# A helical minibinder against an Htaa domain-containing protein

The surface that the binder covered was built mostly from helices and loops, with aromatic and methionine side chains lying among polar and charged ones. It belonged to an Htaa domain-containing protein from an unclassified Microbacterium, and the sequence used may represent a single domain. All structures and binding outcomes described here were predicted by computation, and none came from an experiment.

Target sequence: MATSTLIWPIKRSFTTYVERMDDGQIDLTGGAIRQADNFLFPSAGDGRFAGSVTFSGHYGMLFLQITEIEIGASDRGMLLTVEDEDFTGGRRTLLDLQQPVDLFDGRSYPSPQLTTEGSELFFENYPAGSVFDPVRIRNE

Starting binder, 74 residues: SKEEEIKELEEMIRFAENFLESLEAKYEKAKEEMKNSSDKEYYKIILKRYERAMPYIEKNLEKLKEMKKELESQ

Predicted structure:
């Protein structure tokens, strides 16, 4: 049975911003790993991916977690959602993945767009519709 | 490329400016809410946290702007 990996830089300008802060941290847990600019999240089946990436800085004023990623179809299109304990229902829609590109070993979403709910996770520093870095699903 | 580095710095500068603006707005809102609150100590703690954080965010913004100017002068 093929295994899948979600491969995603998230947004390079954001991750670089966090890394340049004196107190900035990017923490990976739950099986997430980093390879160059990409975060890699192993499949947990049925469009779910394990692992967490946590960003923190600015004396605790910047804190967000990308965790329990799920990709799935909806009446709003193909979405990327995350677990968020502060959101009623526990899941926040982060990205509208837009149109996929099929690859020989998986699928790519080259121009995912931040949703309104996703913009709130980023403290409204990126407006809804902002293009984030490509999301790739690689099948092994 | 140099152009891509400048664009990335511009995005980071914009992020820092927006973050600071949002924090300044939250600071002013907290001052207004404190006026009518029976729990003034709660707001004083929050206001002090904002006051402590803002100078470091401003310093970080200045560093990013200096990096951009340096790169543009090359």

On the binder's first helix, E8, E11, M12 and A16 lay along the target helix that carries S13, T16, Y17 and R20. Binder F15 and F19 reached a largely aromatic patch around target L62, and binder N18 met target N125. The second helix rested mainly on the target loop bearing H58, Y59 and M61.

Each step made one or more changes to the current lead, the best design up to that point, and was judged against it. Changes always refer to binder residues.

## The aromatic patch and its neighbours

Step 1 tried E11Q/N18L/F19L, and the modelled interaction became far weaker. Binder E11 had hydrogen-bonded to target S13, and binder N18 to the backbone of target N125, while the binder's F19 ring had lain against target H58, M61, L62, F123 and N125. The variant could not be placed reliably, so its contacts were unknown. Leucine may have filled the ring's space poorly, but the three changes could not be separated.

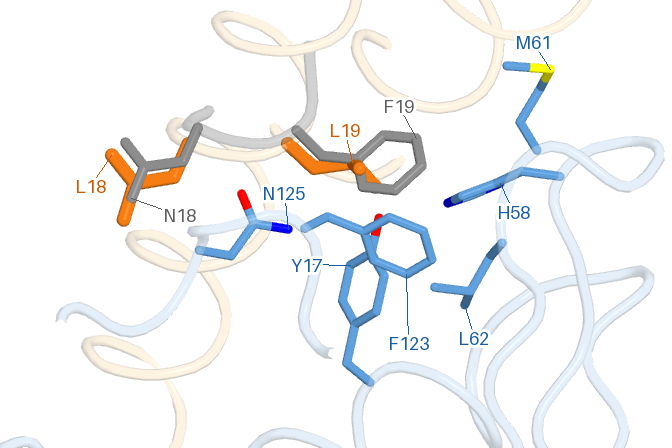
F19L and N18L near target H58, M61, L62, F123 and N125, with old side chains in gray, new ones in orange and target residues in blue. Only one of the repeated predictions is pictured each time, with dashes for its possible hydrogen bonds; some don't hold up in repeat predictions, and the text doesn't count them.

Step 2, R49L/I57K, also weakened the predicted interaction greatly. In the starting design, binder R49 had leaned on target M61 and binder I57 on target H58. No dependable arrangement emerged for the variant. Putting a charged lysine where a branched hydrocarbon had met the histidine ring was a plausible cost, although R49L could have contributed too.

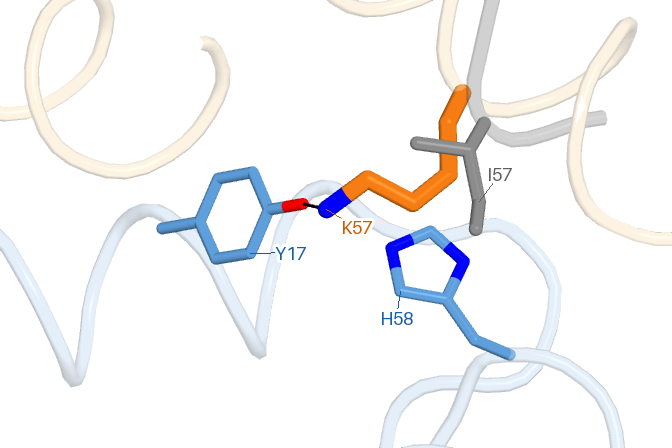
I57K beside target Y17 and H58.

With M12S/R49N/M67F in step 3, the modelled interaction was much weaker. Binder M12 had stretched across target S13, T16, Y17 and R20, binder R49 had touched target M61, and binder M67 had only grazed target R20. Serine is too short to cover what a methionine covers, which suggested lost packing. The new complex was too uncertain to confirm this or to clear the other changes.

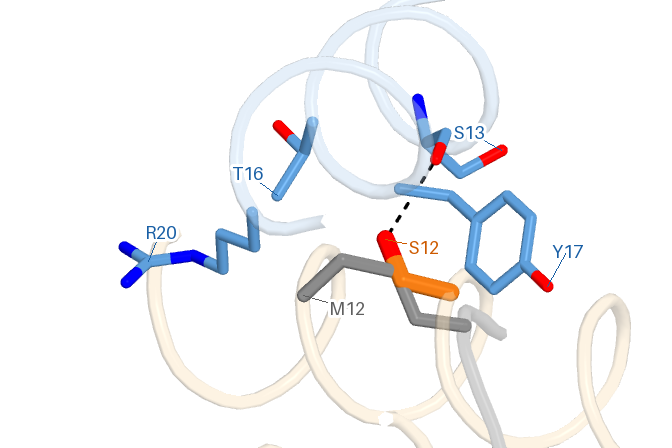
M12S against target S13, T16, Y17 and R20.

Step 4 introduced F15W/R52M/I57L and gave a far weaker computed interaction. Binder F15 had nestled among target F14, Y17, L62, N125 and Y126. Binder R52 had brushed target Y59, and binder I57 had met target H58. The variant found no convincing position. Tryptophan may have been too large for the phenylalanine's site, though it was not tested alone.

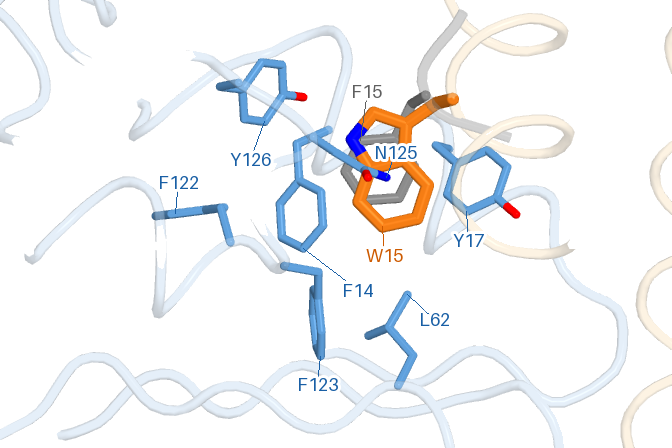
F15W among target F14, Y17, L62, F123 and Y126.

E8K/F15W/F19V followed in step 5, and the modelled interaction weakened sharply. Binder E8 had touched target S13 and hydrogen-bonded to target T16. Its charge was now reversed, while one phenylalanine in the aromatic patch was enlarged and the other shortened. Any of these could have spoiled the fit, and there was no trustworthy structure to decide among them. The starting design remained the current lead.

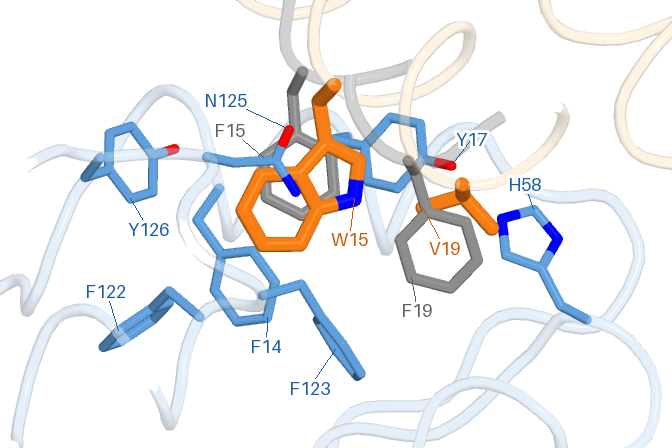
F15W and F19V with target F14, Y17, H58, F123 and Y126.

Step 6 made the single change N18G, and the modelled interaction grew stronger. The asparagine had packed against target N125 and hydrogen-bonded to its backbone, whereas glycine hardly reached it. A binder backbone hydrogen bond to target N125 moved from binder F19 to binder F15, which also gained contact with target F123.

Removing the side chain seemingly let the helix settle more favorably into the patch, so a hydrogen bond was not necessarily worth keeping. N18G was carried forward.

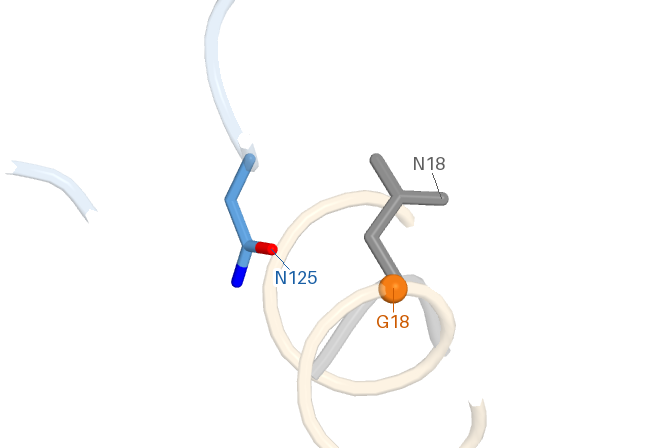
N18G next to target N125.

In step 7, A16L/L23R left the predicted interaction far weaker. Binder A16 had sat against target Y17, and binder L23 against target M61. The variant's placement was unresolved. Leucine might have crowded the tyrosine where a methyl group had fitted, or arginine might have suited the nonpolar methionine poorly.

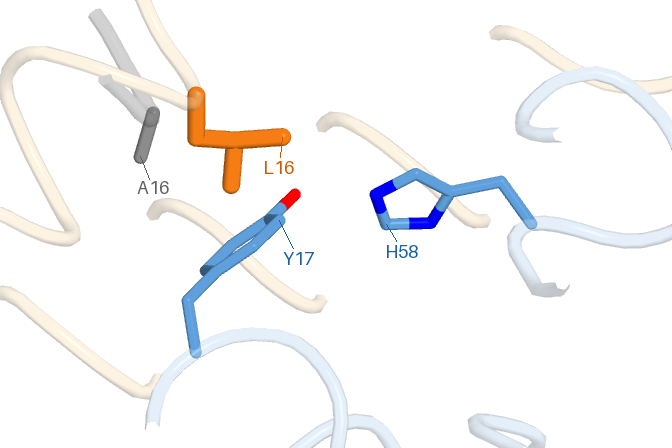
A16L near target Y17 and H58.

Step 8 tested F19P/A53P, which made the modelled interaction much weaker. Binder F19 had contacted target H58, M61, L62 and F123, and binder A53 had touched target Y59. No reliable contacts could be read afterwards. Proline lacks the backbone NH that helical hydrogen bonding needs, so these changes probably disturbed both helices as well as removing a ring.

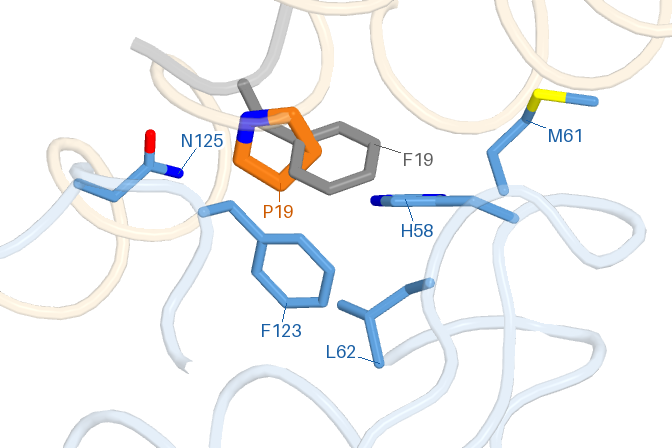
F19P, with the variant overlaid on the earlier design's pose, near target H58, M61, L62 and F123.

F19I stood alone in step 9, and the computed interaction again became far weaker. The phenylalanine had spanned target H58, M61, L62 and F123, but with isoleucine the binder had no well-defined place on the target. Here the loss could be assigned to one position. Hydrophobicity alone was apparently insufficient, and a need for the ring's reach and flat face would also fit the results with leucine, valine and proline.

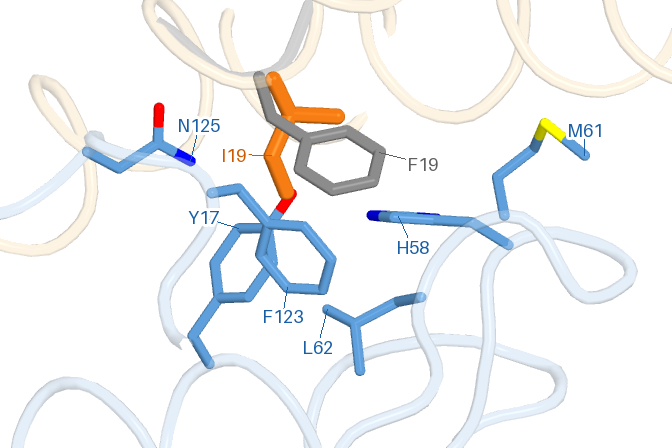
F19I facing target H58, M61, L62 and F123.

Step 10 combined F15H/F19L/I57F, and a large weakening of the modelled interaction followed. Binder F15, by then touching target F123 as well, became smaller and more polar. Binder F19 lost its ring, and binder I57 gained bulk beside target H58. The complex could not be modelled with confidence. Step 9 made F19L a reasonable suspect without excusing its companions.

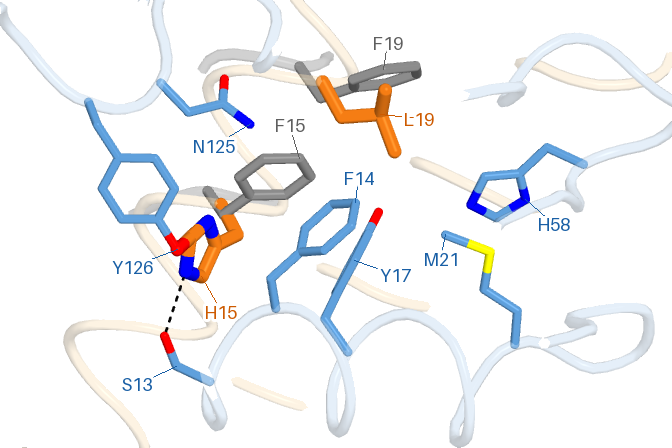
F15H and F19L among target F14, Y17, H58, N125 and Y126.

## The histidine-bearing loop and the edges of the site

Step 11 brought Y56D, which strengthened the modelled interaction. The tyrosine had rested on target Y59, and aspartate kept that contact while adding a hydrogen bond to target H58. Elsewhere, binder A53 gained contact with target M61, and binder K59 formed a salt bridge with target D22.

The new carboxylate also lay near target D22 and D23, where like charges should repel. The added contacts presumably outweighed that cost, and Y56D joined N18G in the current lead.

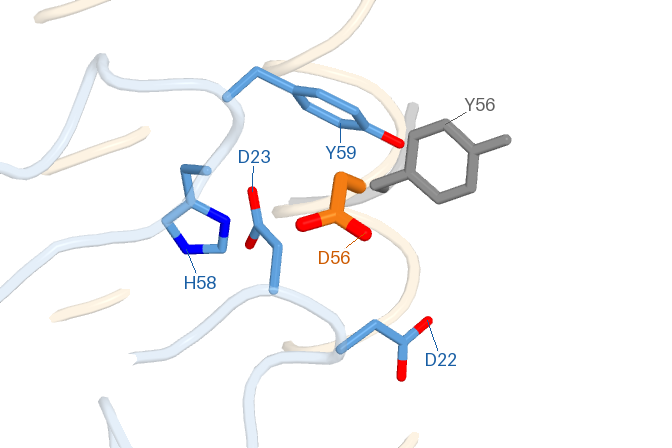
Y56D with target D22, D23, H58 and Y59.

After E8W in step 12, the predicted interaction was weaker. In the current lead the glutamate had lain against target S13, whereas tryptophan lay against target R12. An indole can pack well on arginine, but this polar edge may have preferred a negative side chain near that positive charge. The change was dropped.

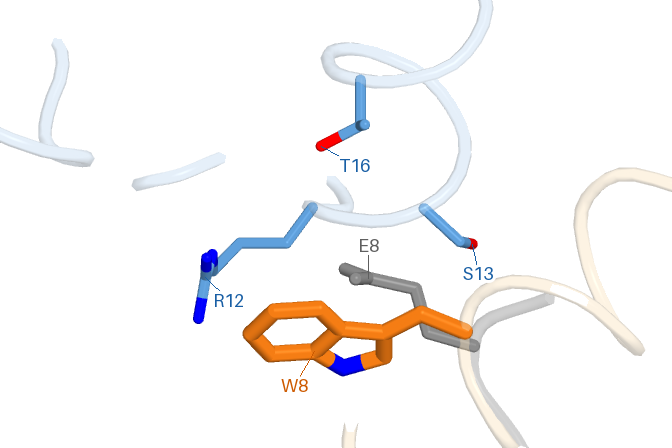
E8W beside target R12, S13 and T16.

Step 13, L23Q/Y50D, left the modelled interaction essentially unchanged. Both positions touched target M61 before and after, and binder R49 and A53 picked up contacts with target Y59. These positions appeared to tolerate polar side chains, at least as a pair, although opposing effects could have cancelled. Neither change was kept.

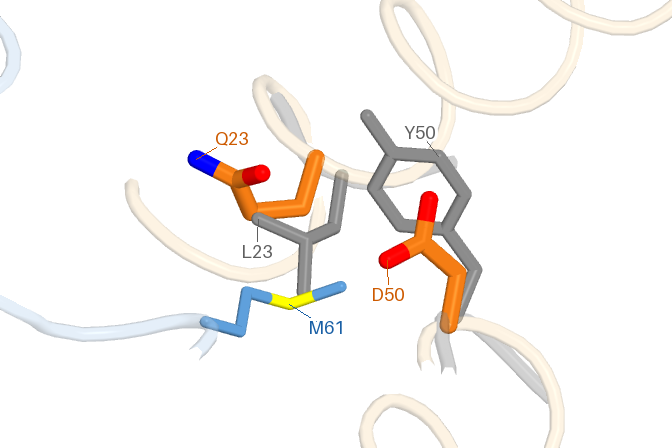
L23Q and Y50D around target M61.

Y50M/R52S, in step 14, produced a stronger modelled interaction. Binder position 50 still met target M61 and position 52 still met target Y59, while binder A53 gained a contact with that tyrosine. The same gain had appeared in step 13 without benefit, so the contacts did not readily explain the result. A flexible methionine or a smaller residue at 52 may have eased the fit against the loop. Both changes entered the current lead.

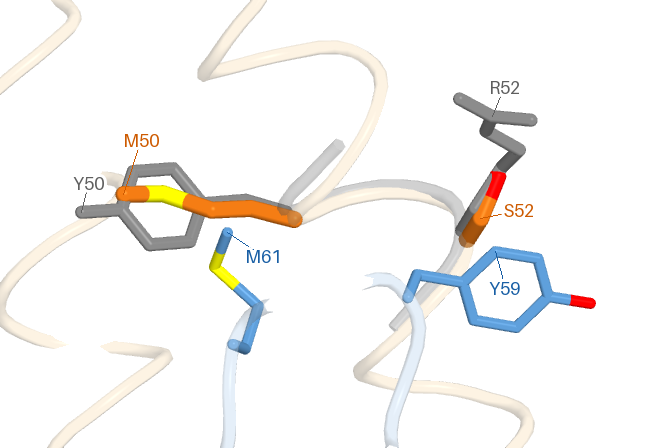
R52S and Y50M against target Y59 and M61.

Step 15 tried S52L, and the computed interaction stayed about the same. Leucine touched target Y59 just as serine had. Since a small polar side chain and a larger nonpolar one fared alike, this contact seemed to gain little from extra hydrophobic surface. Serine stayed.

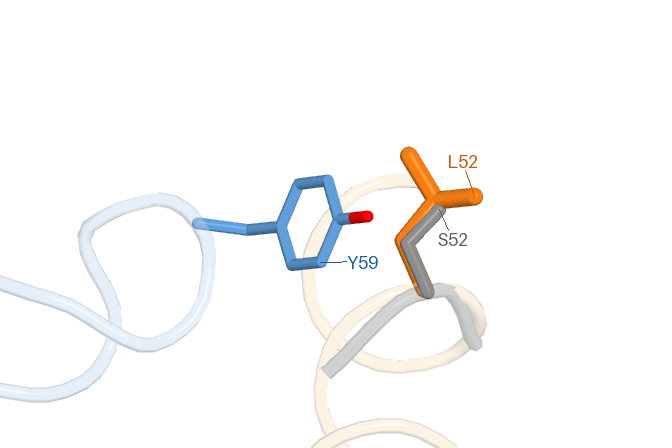
S52L beside target Y59.

## Along the target helix

In step 16, A16G/N60H/K63S made the modelled interaction stronger. Binder N60 had only skimmed target R20, M21 and H58. Histidine packed against all of them and against target Y17, and it hydrogen-bonded to that tyrosine's backbone. Glycine at binder position 16 kept little of alanine's contact with target Y17, and position 63 had no consistent target contact before or after.

Histidine, offering both a flat ring and hydrogen-bonding nitrogens, was the likeliest contributor, but no variant isolated it. All three changes were carried forward.

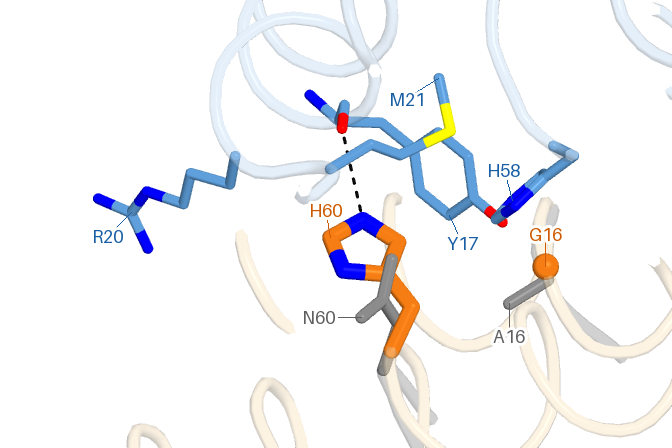
N60H and A16G near target Y17, R20, M21 and H58.

Step 17 made M12Q, with no appreciable shift in the modelled interaction. Glutamine preserved methionine's contacts with target S13, T16 and Y17 and added a hydrogen bond to target R20, while binder E8 lost touch with target S13. Side-chain length may have mattered more than polarity here, which would also fit the result with serine in step 3. Methionine was retained.

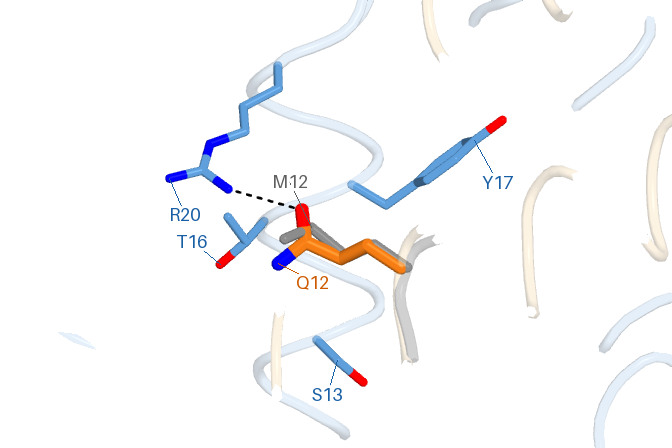
M12Q along target S13, T16, Y17 and R20.

## The interface as a whole

The best design was the one from step 16, carrying A16G/N18G/Y50M/R52S/Y56D/N60H/K63S. Its modelled interaction was far stronger than that of the starting binder, and its interface was predicted with confidence.

Final sequence: SKEEEIKELEEMIRFGEGFLESLEAKYEKAKEEMKNSSDKEYYKIILKRMESAMPDIEKHLESLKEMKKELESQ

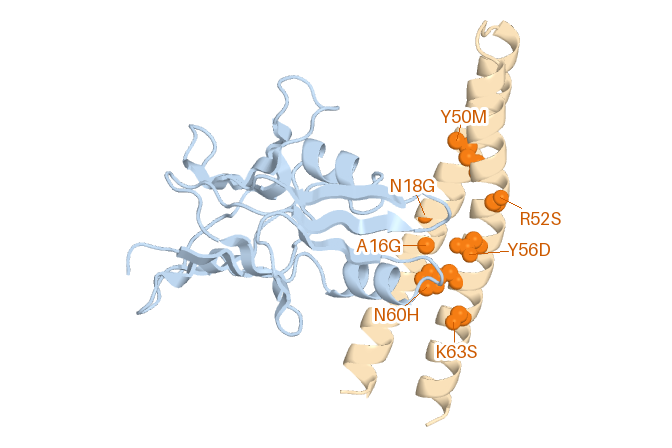
The final complex, with the target in pale blue, the binder in pale orange and side chains that differ from the start as orange spheres.

The predictions favored phenylalanines at binder positions 15 and 19, set into the patch around target L62 and F123. The evidence was direct for position 19 and came only from combined changes for position 15. Nearby, they favored glycine at 18 and a small residue at 16, and accepted either methionine or glutamine at 12. Glutamate was preferred to tryptophan at 8, and in the final model it formed a salt bridge with target R12.

On the binder's second helix, the predictions favored aspartate at 56, hydrogen-bonded to target H58, with binder K59 paired to target D22. As parts of combined changes, they also favored histidine at 60 against the target helix, and methionine at 50 with serine at 52 against the loop. Leucine served about equally well at 52.

They disfavored replacing the ring at binder position 19 with an aliphatic side chain. With less certainty, because the changes came in groups, they also argued against helical prolines, a short residue at 12, bulk at 16, arginine at 23, and replacing binder F15, R49 or I57.